Scientist: How does a nanobody grip a surface where greasy and charged side chains lie close together? It has to cover the former without stranding the latter away from water. The target is the ribosomal silencing factor RsfS from Eubacteriales.

The target sequence is MVDKKILDLATQIAGILEEKKAQDVRIFRVADRTVIADYFVIATGTSSTHVKALTDEVEFKLGEEGKYPTHSEGYDHAGWIVLDYDSILVHVFQKDSREFFKLEKLWADAEEIKSHMDAKKEGNGK

The starting nanobody, numbered sequentially rather than by an antibody scheme, is DVQLVESGGGLVQPGGSLRLSCAASESDFSRSIMAWYRQGPGEQRELVAVITVKGLAIYADSVKGRFTISRDNAKNMVYLLMSNLRPEDTAVYYCNRLGNGPWGQGTQVTVSS

Here is the predicted structure of the unmutated complex.
């Protein structure tokens, strides 16, 4: 069973990305597919500036809670930025890069977590 | 002058194997997502494989299961092991950072029946 704390963090990251207007934010459980991470959080930015802003916001918000990536890469070119939070890899792409790499198709039969979508809808109700 | 030196290309028969190497002259290469691209005759350059600093590899559909990208960050090297080669893999192969960066001369791979 995947640690609930890790899933909660992945969901928090997805929420941050959605609040900053990332497109097509998705969470995949990949623990049974790779040893690199338990979850991928994948999002699309509309420009290199937006991709940088999305990743900056994730780092900022998590940093306020004392959580920092152990590694990050791709920032300067911003076609694909990775933030490595050990059990979670955050992938933010420009649209053309996301379509080219088809990252979610590589793990097409991986479990997609949709609870962040439900939490977003519930926030409107209260 | 930033230098990316691709090597290891050559002429092989269908079904053969080659191992391409990419050496970079700058240390920030080892902190970047690296990629192999290829450009066939009269075609646009296309992305073939990508590898992150921690070793997550992603492949174009046309090469999955046949190509393996790897890297040695201490040596600023990226490799592409190509197996079960097909005539359509014929191209000049380039390594580069994902996104915008300088291009090397590339290395020619020719798969001839």
């Amino acid at each position: 069973m995947v640690d609930k704390k890790i899933l909660d963090l992945a969901t928090q990251i997805a929420g941050i990305l959605e609040e900053k207007k990332a497109q097509d934010v998705r969470i995949f459980r990949v623990a049974d597919r790779t040893v690199i991470a338990d979850y991928f959080v994948i999002a699309t930015g509309t420009s290199s500036t937006h991709v940088k802003a999305l990743t900056d916001e994730v780092e900022f918000k998590l940093g306020e809670e004392g959580k920092y990536p152990t590694h990050s890469e791709g920032y300067d070119h911003a076609g694909w930025i990775v933030l490595d939070y050990d059990s979670i890899l955050v992938h933010v792409f420009q649209k053309d890069s996301r379509e080219f790499f088809k990252l979610e198709k590589l793990w097409a039969d991986a479990e997609e977590i949709k609870s962040h979508m439900d939490a977003k809808k519930e926030g409107n109700g209260k | 002058d930033v230098q990316l030196v691709e090597s290891g290309g050559g002429l092989v028969q269908p079904g053969g194997s080659l191992r391409l190497s990419c050496a970079a002259s700058e240390s920030d290469f080892s902190r970047s997502i690296m990629a192999w691209y290829r450009q066939g005759p009269g075609e646009q350059r296309e992305l073939v494989a990508v590898i992150t600093v921690k070793g997550l590899a992603i492949y174009a559909d046309s090469v999955k299961g046949r190509f393996t990208i790897s890297r040695d960050n201490a040596k600023n090297m990226v490799y592409l092991l190509m197996s079960n080669l097909r005539p359509e893999d014929t191209a000049v192969y380039y390594c580069n950072r994902l996104g915008n960066g300088p291009w090397g001369q590339g290395t020619q791979v020719t798969v001839s029946s």

Colleague: Every structure and outcome here is computed, with no measured affinity behind it. The starting binder has no reliable modelled placement on the target.

Scientist: The first trial changes binder R to L at position 31 and T to I at position 52. Is that a stronger partner?

Colleague: Yes, a far stronger predicted partner, and it becomes the running best. A defined pose appears, with I52 in CDR2 against the target's W80 and V82, and L31 in CDR1 grazing target H71, S72 and E73. Isoleucine plausibly suits that nonpolar strand surface better than threonine, although neither substitution is isolated.

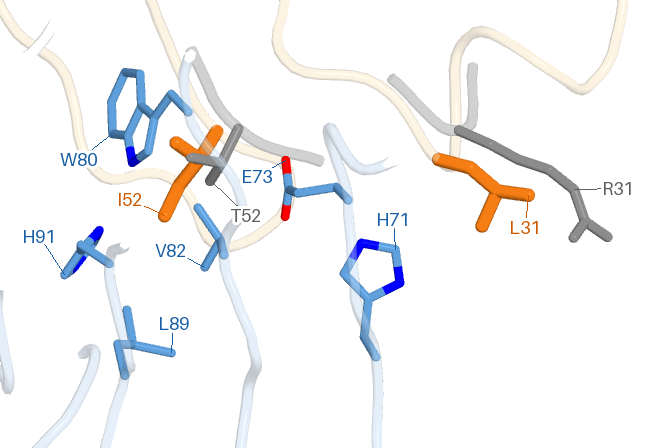
T to I at position 52 and R to L at position 31 near target H71, E73, W80 and V82, with old side chains gray, new ones orange and target residues blue. Throughout, dashed lines are the polar contacts of just the one model drawn; a bond that most other predictions lack is treated as absent in the text.

Scientist: Do I to V at position 52 and I to M at position 58 keep, gain or lose binding?

Colleague: They are likely to lose binding. The shorter valine still meets target W80 but misses V82. Also in CDR2, methionine 58 keeps target W80 and L103 but trades F101 and L106 for F93. Either loss of nonpolar packing could be responsible.

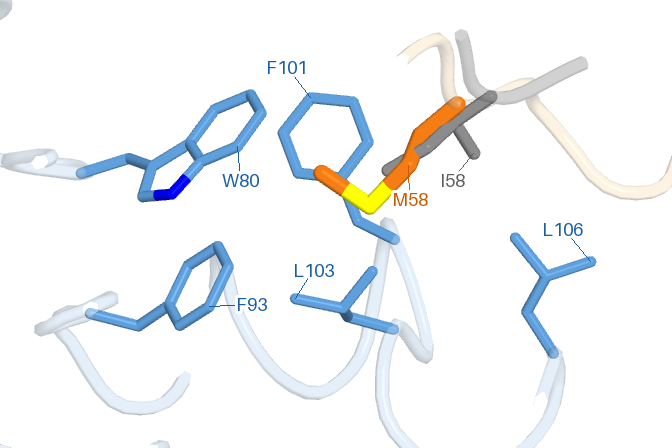
I to M at position 58, with target W80, F93, F101, L103 and L106.

Scientist: Is binding worse or better with K to N at position 54 and L to W at position 98?

Colleague: Far worse, in the prediction. The binder's K54, in CDR2, forms a salt bridge with target D84 and hydrogen bonds to the backbone of I36 and D86. Asparagine, shorter and neutral, only rests against I36. Tryptophan 98 in CDR3 adds target H77 and G79 to leucine's W80 and F101, so I suspect the lost polar bonds, though its bulk may also hurt.

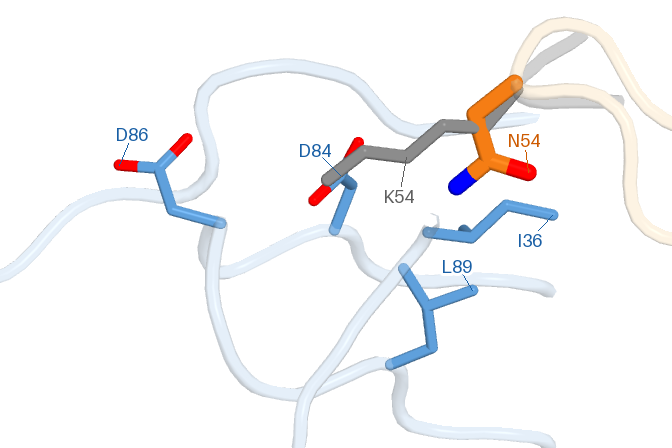
K to N at position 54, with target I36, D84 and D86.

Scientist: Explain what V to M at position 50 and I to W at position 58 do.

Colleague: They impair predicted binding. Position 50, in CDR2, touches target W80 and F101 either way. Tryptophan 58 lies against target F100 and F101, giving up W80, L103 and L106. Its rigid rings may not fit where isoleucine does.

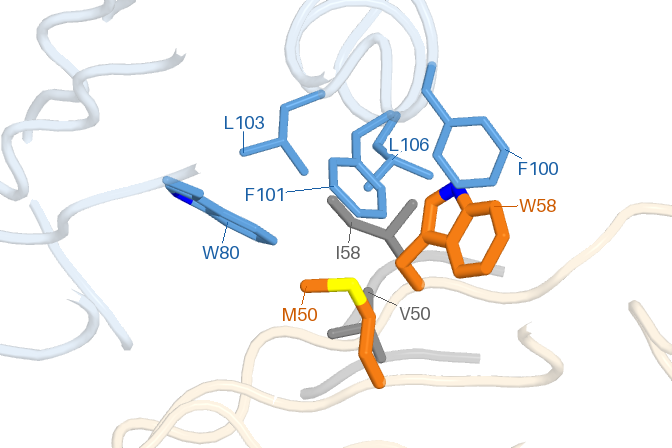
I to W at position 58 and V to M at position 50, with target W80, F100, F101 and L103.

Scientist: Do D to T at position 28 and I to L at position 58 make a stronger partner than the running best?

Colleague: No, a roughly equivalent one as modelled, so the running best stays. Position 28 in CDR1 has no lasting contact either way. Leucine 58 drops target L106 but holds W80, F101 and L103, which suggests a similar aliphatic group serves. Elsewhere, binder A60 gains target F100 while binder L98 loses F101.

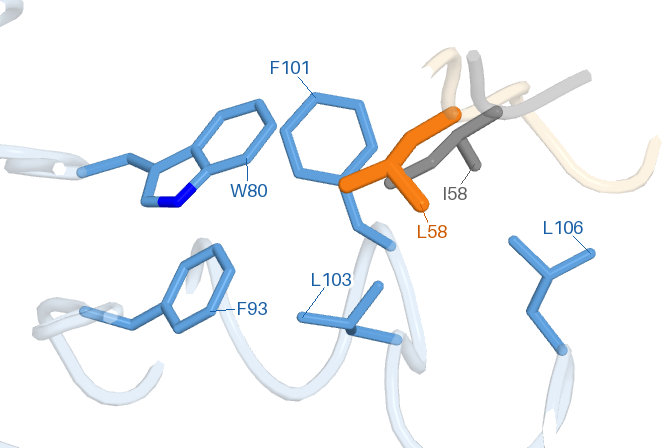
I to L at position 58, with target W80, F101, L103 and L106.

Scientist: What is expected of I to T at position 52 with N to S at position 100: keeping, gaining or losing binding?

Colleague: Likely a large loss. Threonine keeps target W80 but loses V82, and binder K54 loses its hydrogen bond to the target's I36 backbone. Binder position 100, in CDR3, stays off the target, so the smaller, more polar residue at 52 is the likelier cause.

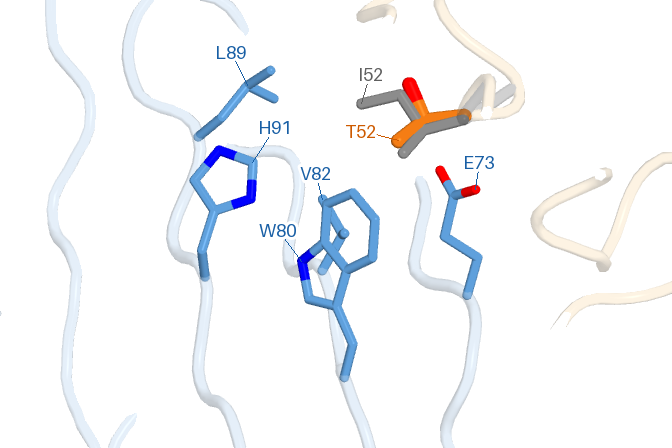
I to T at position 52, with target W80 and V82.

Scientist: Is binding worse or better with S to L at position 30, I to Y at position 52 and L to M at position 98?

Colleague: Predicted binding is worse. Tyrosine leaves target W80 and V82 for I36, F40, L89, H91 and W107, and the pose shifts. Binder I33 and Y37 find new contacts, but I33 and V50 lose target W80, and L47 loses F100. Methionine 98 loses target F101, and position 30 no longer brushes H71. The larger ring may win its neighbours by displacing the rest of the binder.

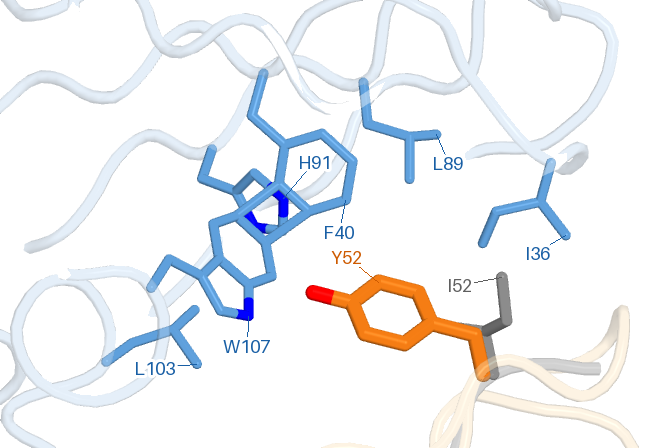
I to Y at position 52, with the old binder laid onto the new pose, near target I36, F40, H91 and W107.

Scientist: Explain the effect of K to V at position 54 and L to I at position 56.

Colleague: They severely impair predicted binding, leaving no dependable pose. Valine cannot make lysine's salt bridge or side-chain hydrogen bonds. Leucine 56, in CDR2, lies against target F40 and W107, where isoleucine's earlier branch may fit badly. Both replacements of K54 accompany large losses, though neither comes alone.

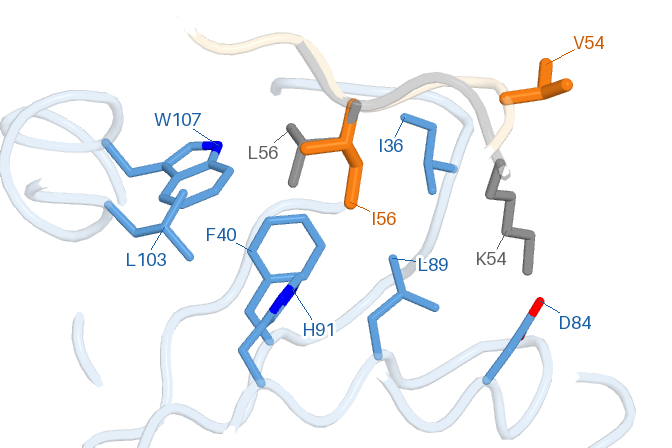
K to V at position 54 and L to I at position 56, laid onto the earlier design's pose, near target I36, F40, D84 and W107.

Scientist: Do L to N at position 31 and G to F at position 99 give the target a stronger partner?

Colleague: Yes, a stronger predicted partner, and the new running best. Glycine 99 in CDR3 has no steady contact, whereas phenylalanine reaches target H77, G79 and F101. Asparagine 31 skims the same target residues as leucine, plus G74. The added aromatic packing is the more evident explanation, but the credit cannot be divided.

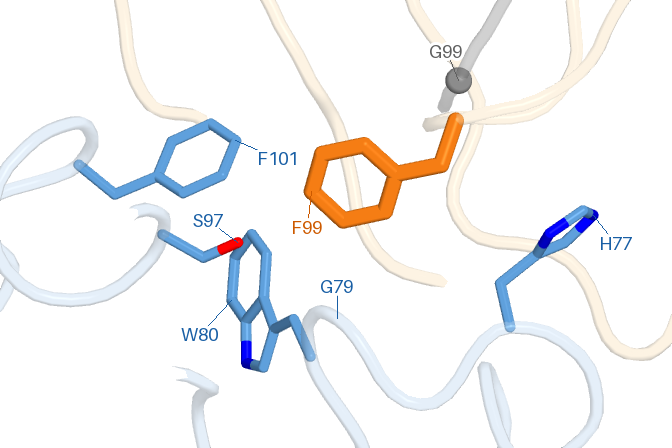
G to F at position 99, with target H77, G79 and F101.

Scientist: Do V to Y at position 50, V to H at position 53 and L to Y at position 98 keep, gain or lose binding?

Colleague: They are likely to lose a great deal. Both tyrosines touch target W80, but target F101 loses binder positions 47, 50, 58, 98 and 99. Histidine 53 in CDR2 keeps target H71 and the backbone hydrogen bond to E73, without valine's packing on E73. New contacts, from Y50 to target F100 and L56 to target I36, apparently cannot compensate. The added bulk probably disrupts the cluster around F101.

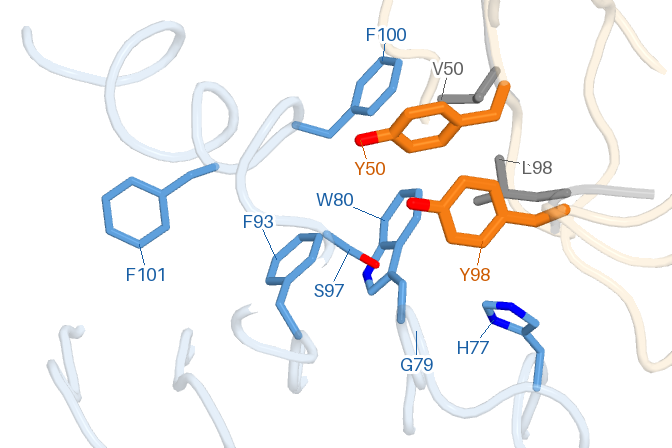
L to Y at position 98 and V to Y at position 50, with target W80, F100 and F101.

Scientist: Is binding worse or better with I to V at position 52, V to G at position 53 and R to G at position 97?

Colleague: Far worse as computed, with no trustworthy pose. The first two trim side chains that rest on target W80, V82, H71 and E73. Binder R97 in CDR3 has no steady contact, but two new glycines could also loosen the loops.

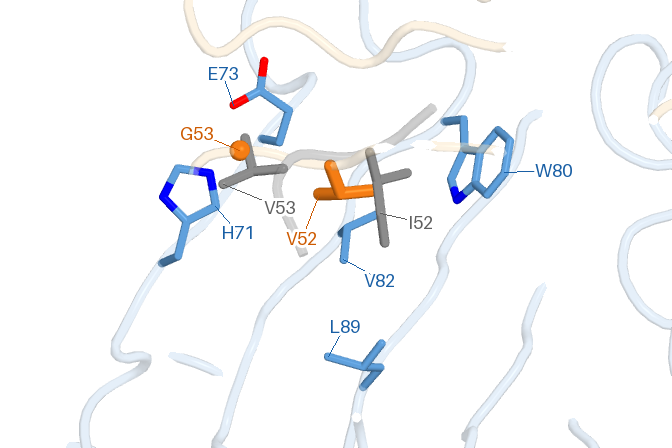
I to V at position 52 and V to G at position 53, with target H71, E73, W80 and V82.

Scientist: Explain what S to R at position 32 and F to N at position 99 do.

Colleague: They impair predicted binding. Serine 32 in CDR1 just grazes target E73, while arginine forms a salt bridge with D76. Asparagine 99, however, keeps only target H77, losing G79 and F101. The salt bridge seemingly does not repay the missing ring.

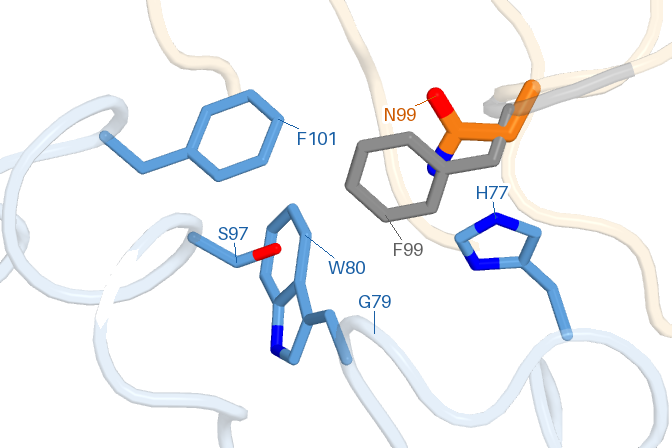
F to N at position 99, with target H77, G79 and F101.

Scientist: Do S to R at position 30 and N to S at position 100 make a stronger partner?

Colleague: Yes, a stronger one in the prediction, and both enter the running best. The contacts do not explain it: position 30 only brushes target H71 before and after, and binder position 100 stays clear. Serine's presence here does strengthen the suspicion that threonine 52 caused the earlier loss.

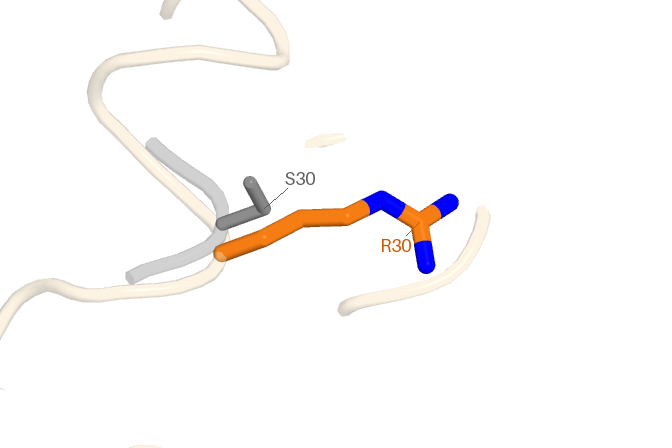
S to R at position 30, with no target residue close enough to be drawn.

Scientist: Should L to G at position 56 and L to D at position 98 keep, gain or lose binding?

Colleague: They are likely to lose it heavily. Glycine gives up target F40, L106 and W107 and scarcely reaches I36. Aspartate trades target W80 and F101 for H77. The pose moves, with binder I58 losing target F101 and binder F99 losing H77 and G79. Removing two greasy anchors probably leaves too little to hold it.

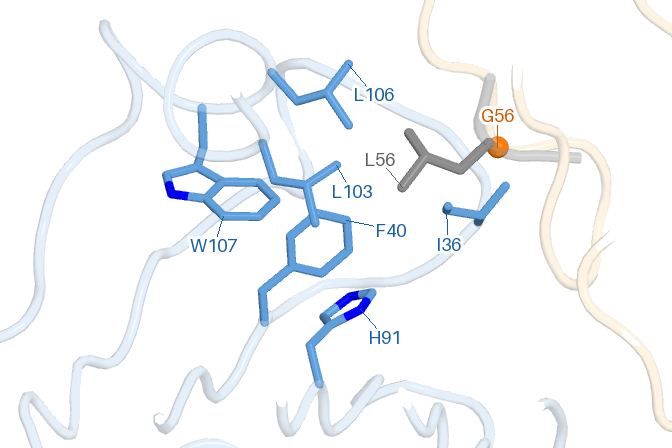
L to G at position 56, with target I36, F40, L106 and W107.

Scientist: Is binding worse or better with N to G at position 31, S to Y at position 32 and V to Y at position 53?

Colleague: Better, as predicted, and all three join the running best. Tyrosine 32 lies against target D76 and hydrogen bonds to it, where serine only grazed E73. Glycine 31 preserves a backbone-to-backbone bond with target G74, which needs no side chain. Tyrosine 53 keeps target H71 and the backbone bond to E73, though not the packing on E73. The D76 contact may explain the gain, but it is not isolated.

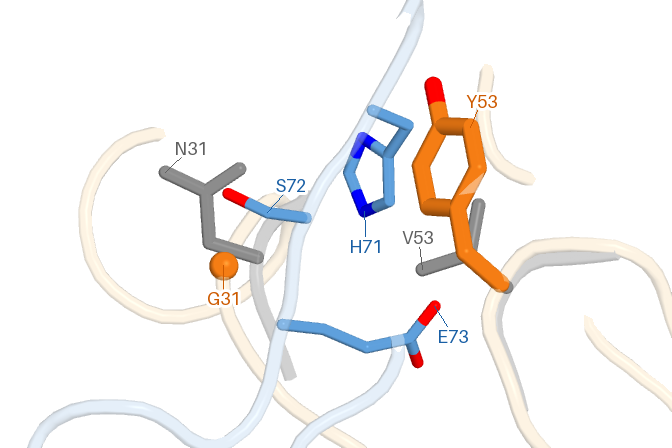
N to G at position 31 and V to Y at position 53, with target H71, S72 and E73.

Scientist: Explain the effect of L to M at position 56 and F to T at position 99.

Colleague: They impair predicted binding. Methionine keeps target F40 but exchanges I36, L106 and W107 for W80 and L103. Threonine holds none of phenylalanine's contacts. Binder V50 gains target W80, while Y32 stops packing against target D76. Again a small polar residue seems a poor replacement at 99, though methionine may share the blame.

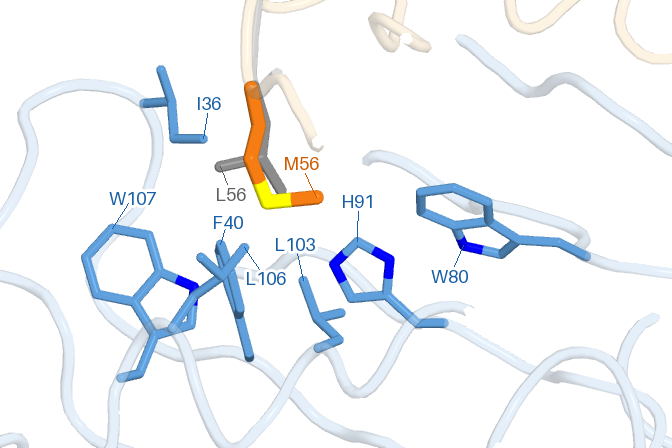
L to M at position 56, with target I36, F40, W80, L103, L106 and W107.

Scientist: Which design is best overall?

Colleague: The one carrying R30, G31, Y32, I52, Y53, F99 and S100. It has a confident modelled interface and far better predicted binding than the start.

Its sequence is DVQLVESGGGLVQPGGSLRLSCAASESDFRGYIMAWYRQGPGEQRELVAVIIYKGLAIYADSVKGRFTISRDNAKNMVYLLMSNLRPEDTAVYYCNRLFSGPWGQGTQVTVSS

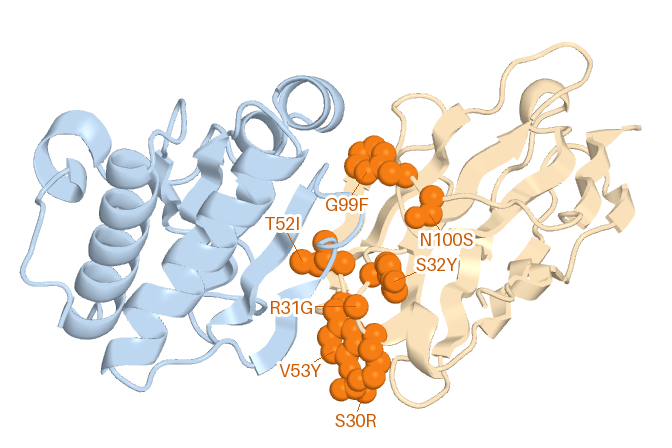
The final complex, with the target pale blue, the binder pale orange and side chains that differ from the start as orange spheres.

Scientist: What does this target want from a binder?

Colleague: The predictions favor close nonpolar packing around target W80 and F101. Binder I33, L47, V50, I52, I58 and L98 supply it with aliphatic side chains, with leucine apparently tolerated at 58. An aromatic ring at 99 extends it to target H77 and G79, while leucine 56 covers target I36, F40, L106 and W107.

Around that core, they favor lysine 54 for target D84 and the nearby backbone, tyrosine 32 for target D76, and backbone hydrogen bonds from binder positions 30, 31 and 53 to target H71, G74 and E73.

They disfavor designs with bulky aromatics at 50, 52, 58 or 98, smaller side chains at 52 or 56, aspartate at 98, small polar residues at 99, or no lysine at 54. Since substitutions come in groups, each preference remains an inference.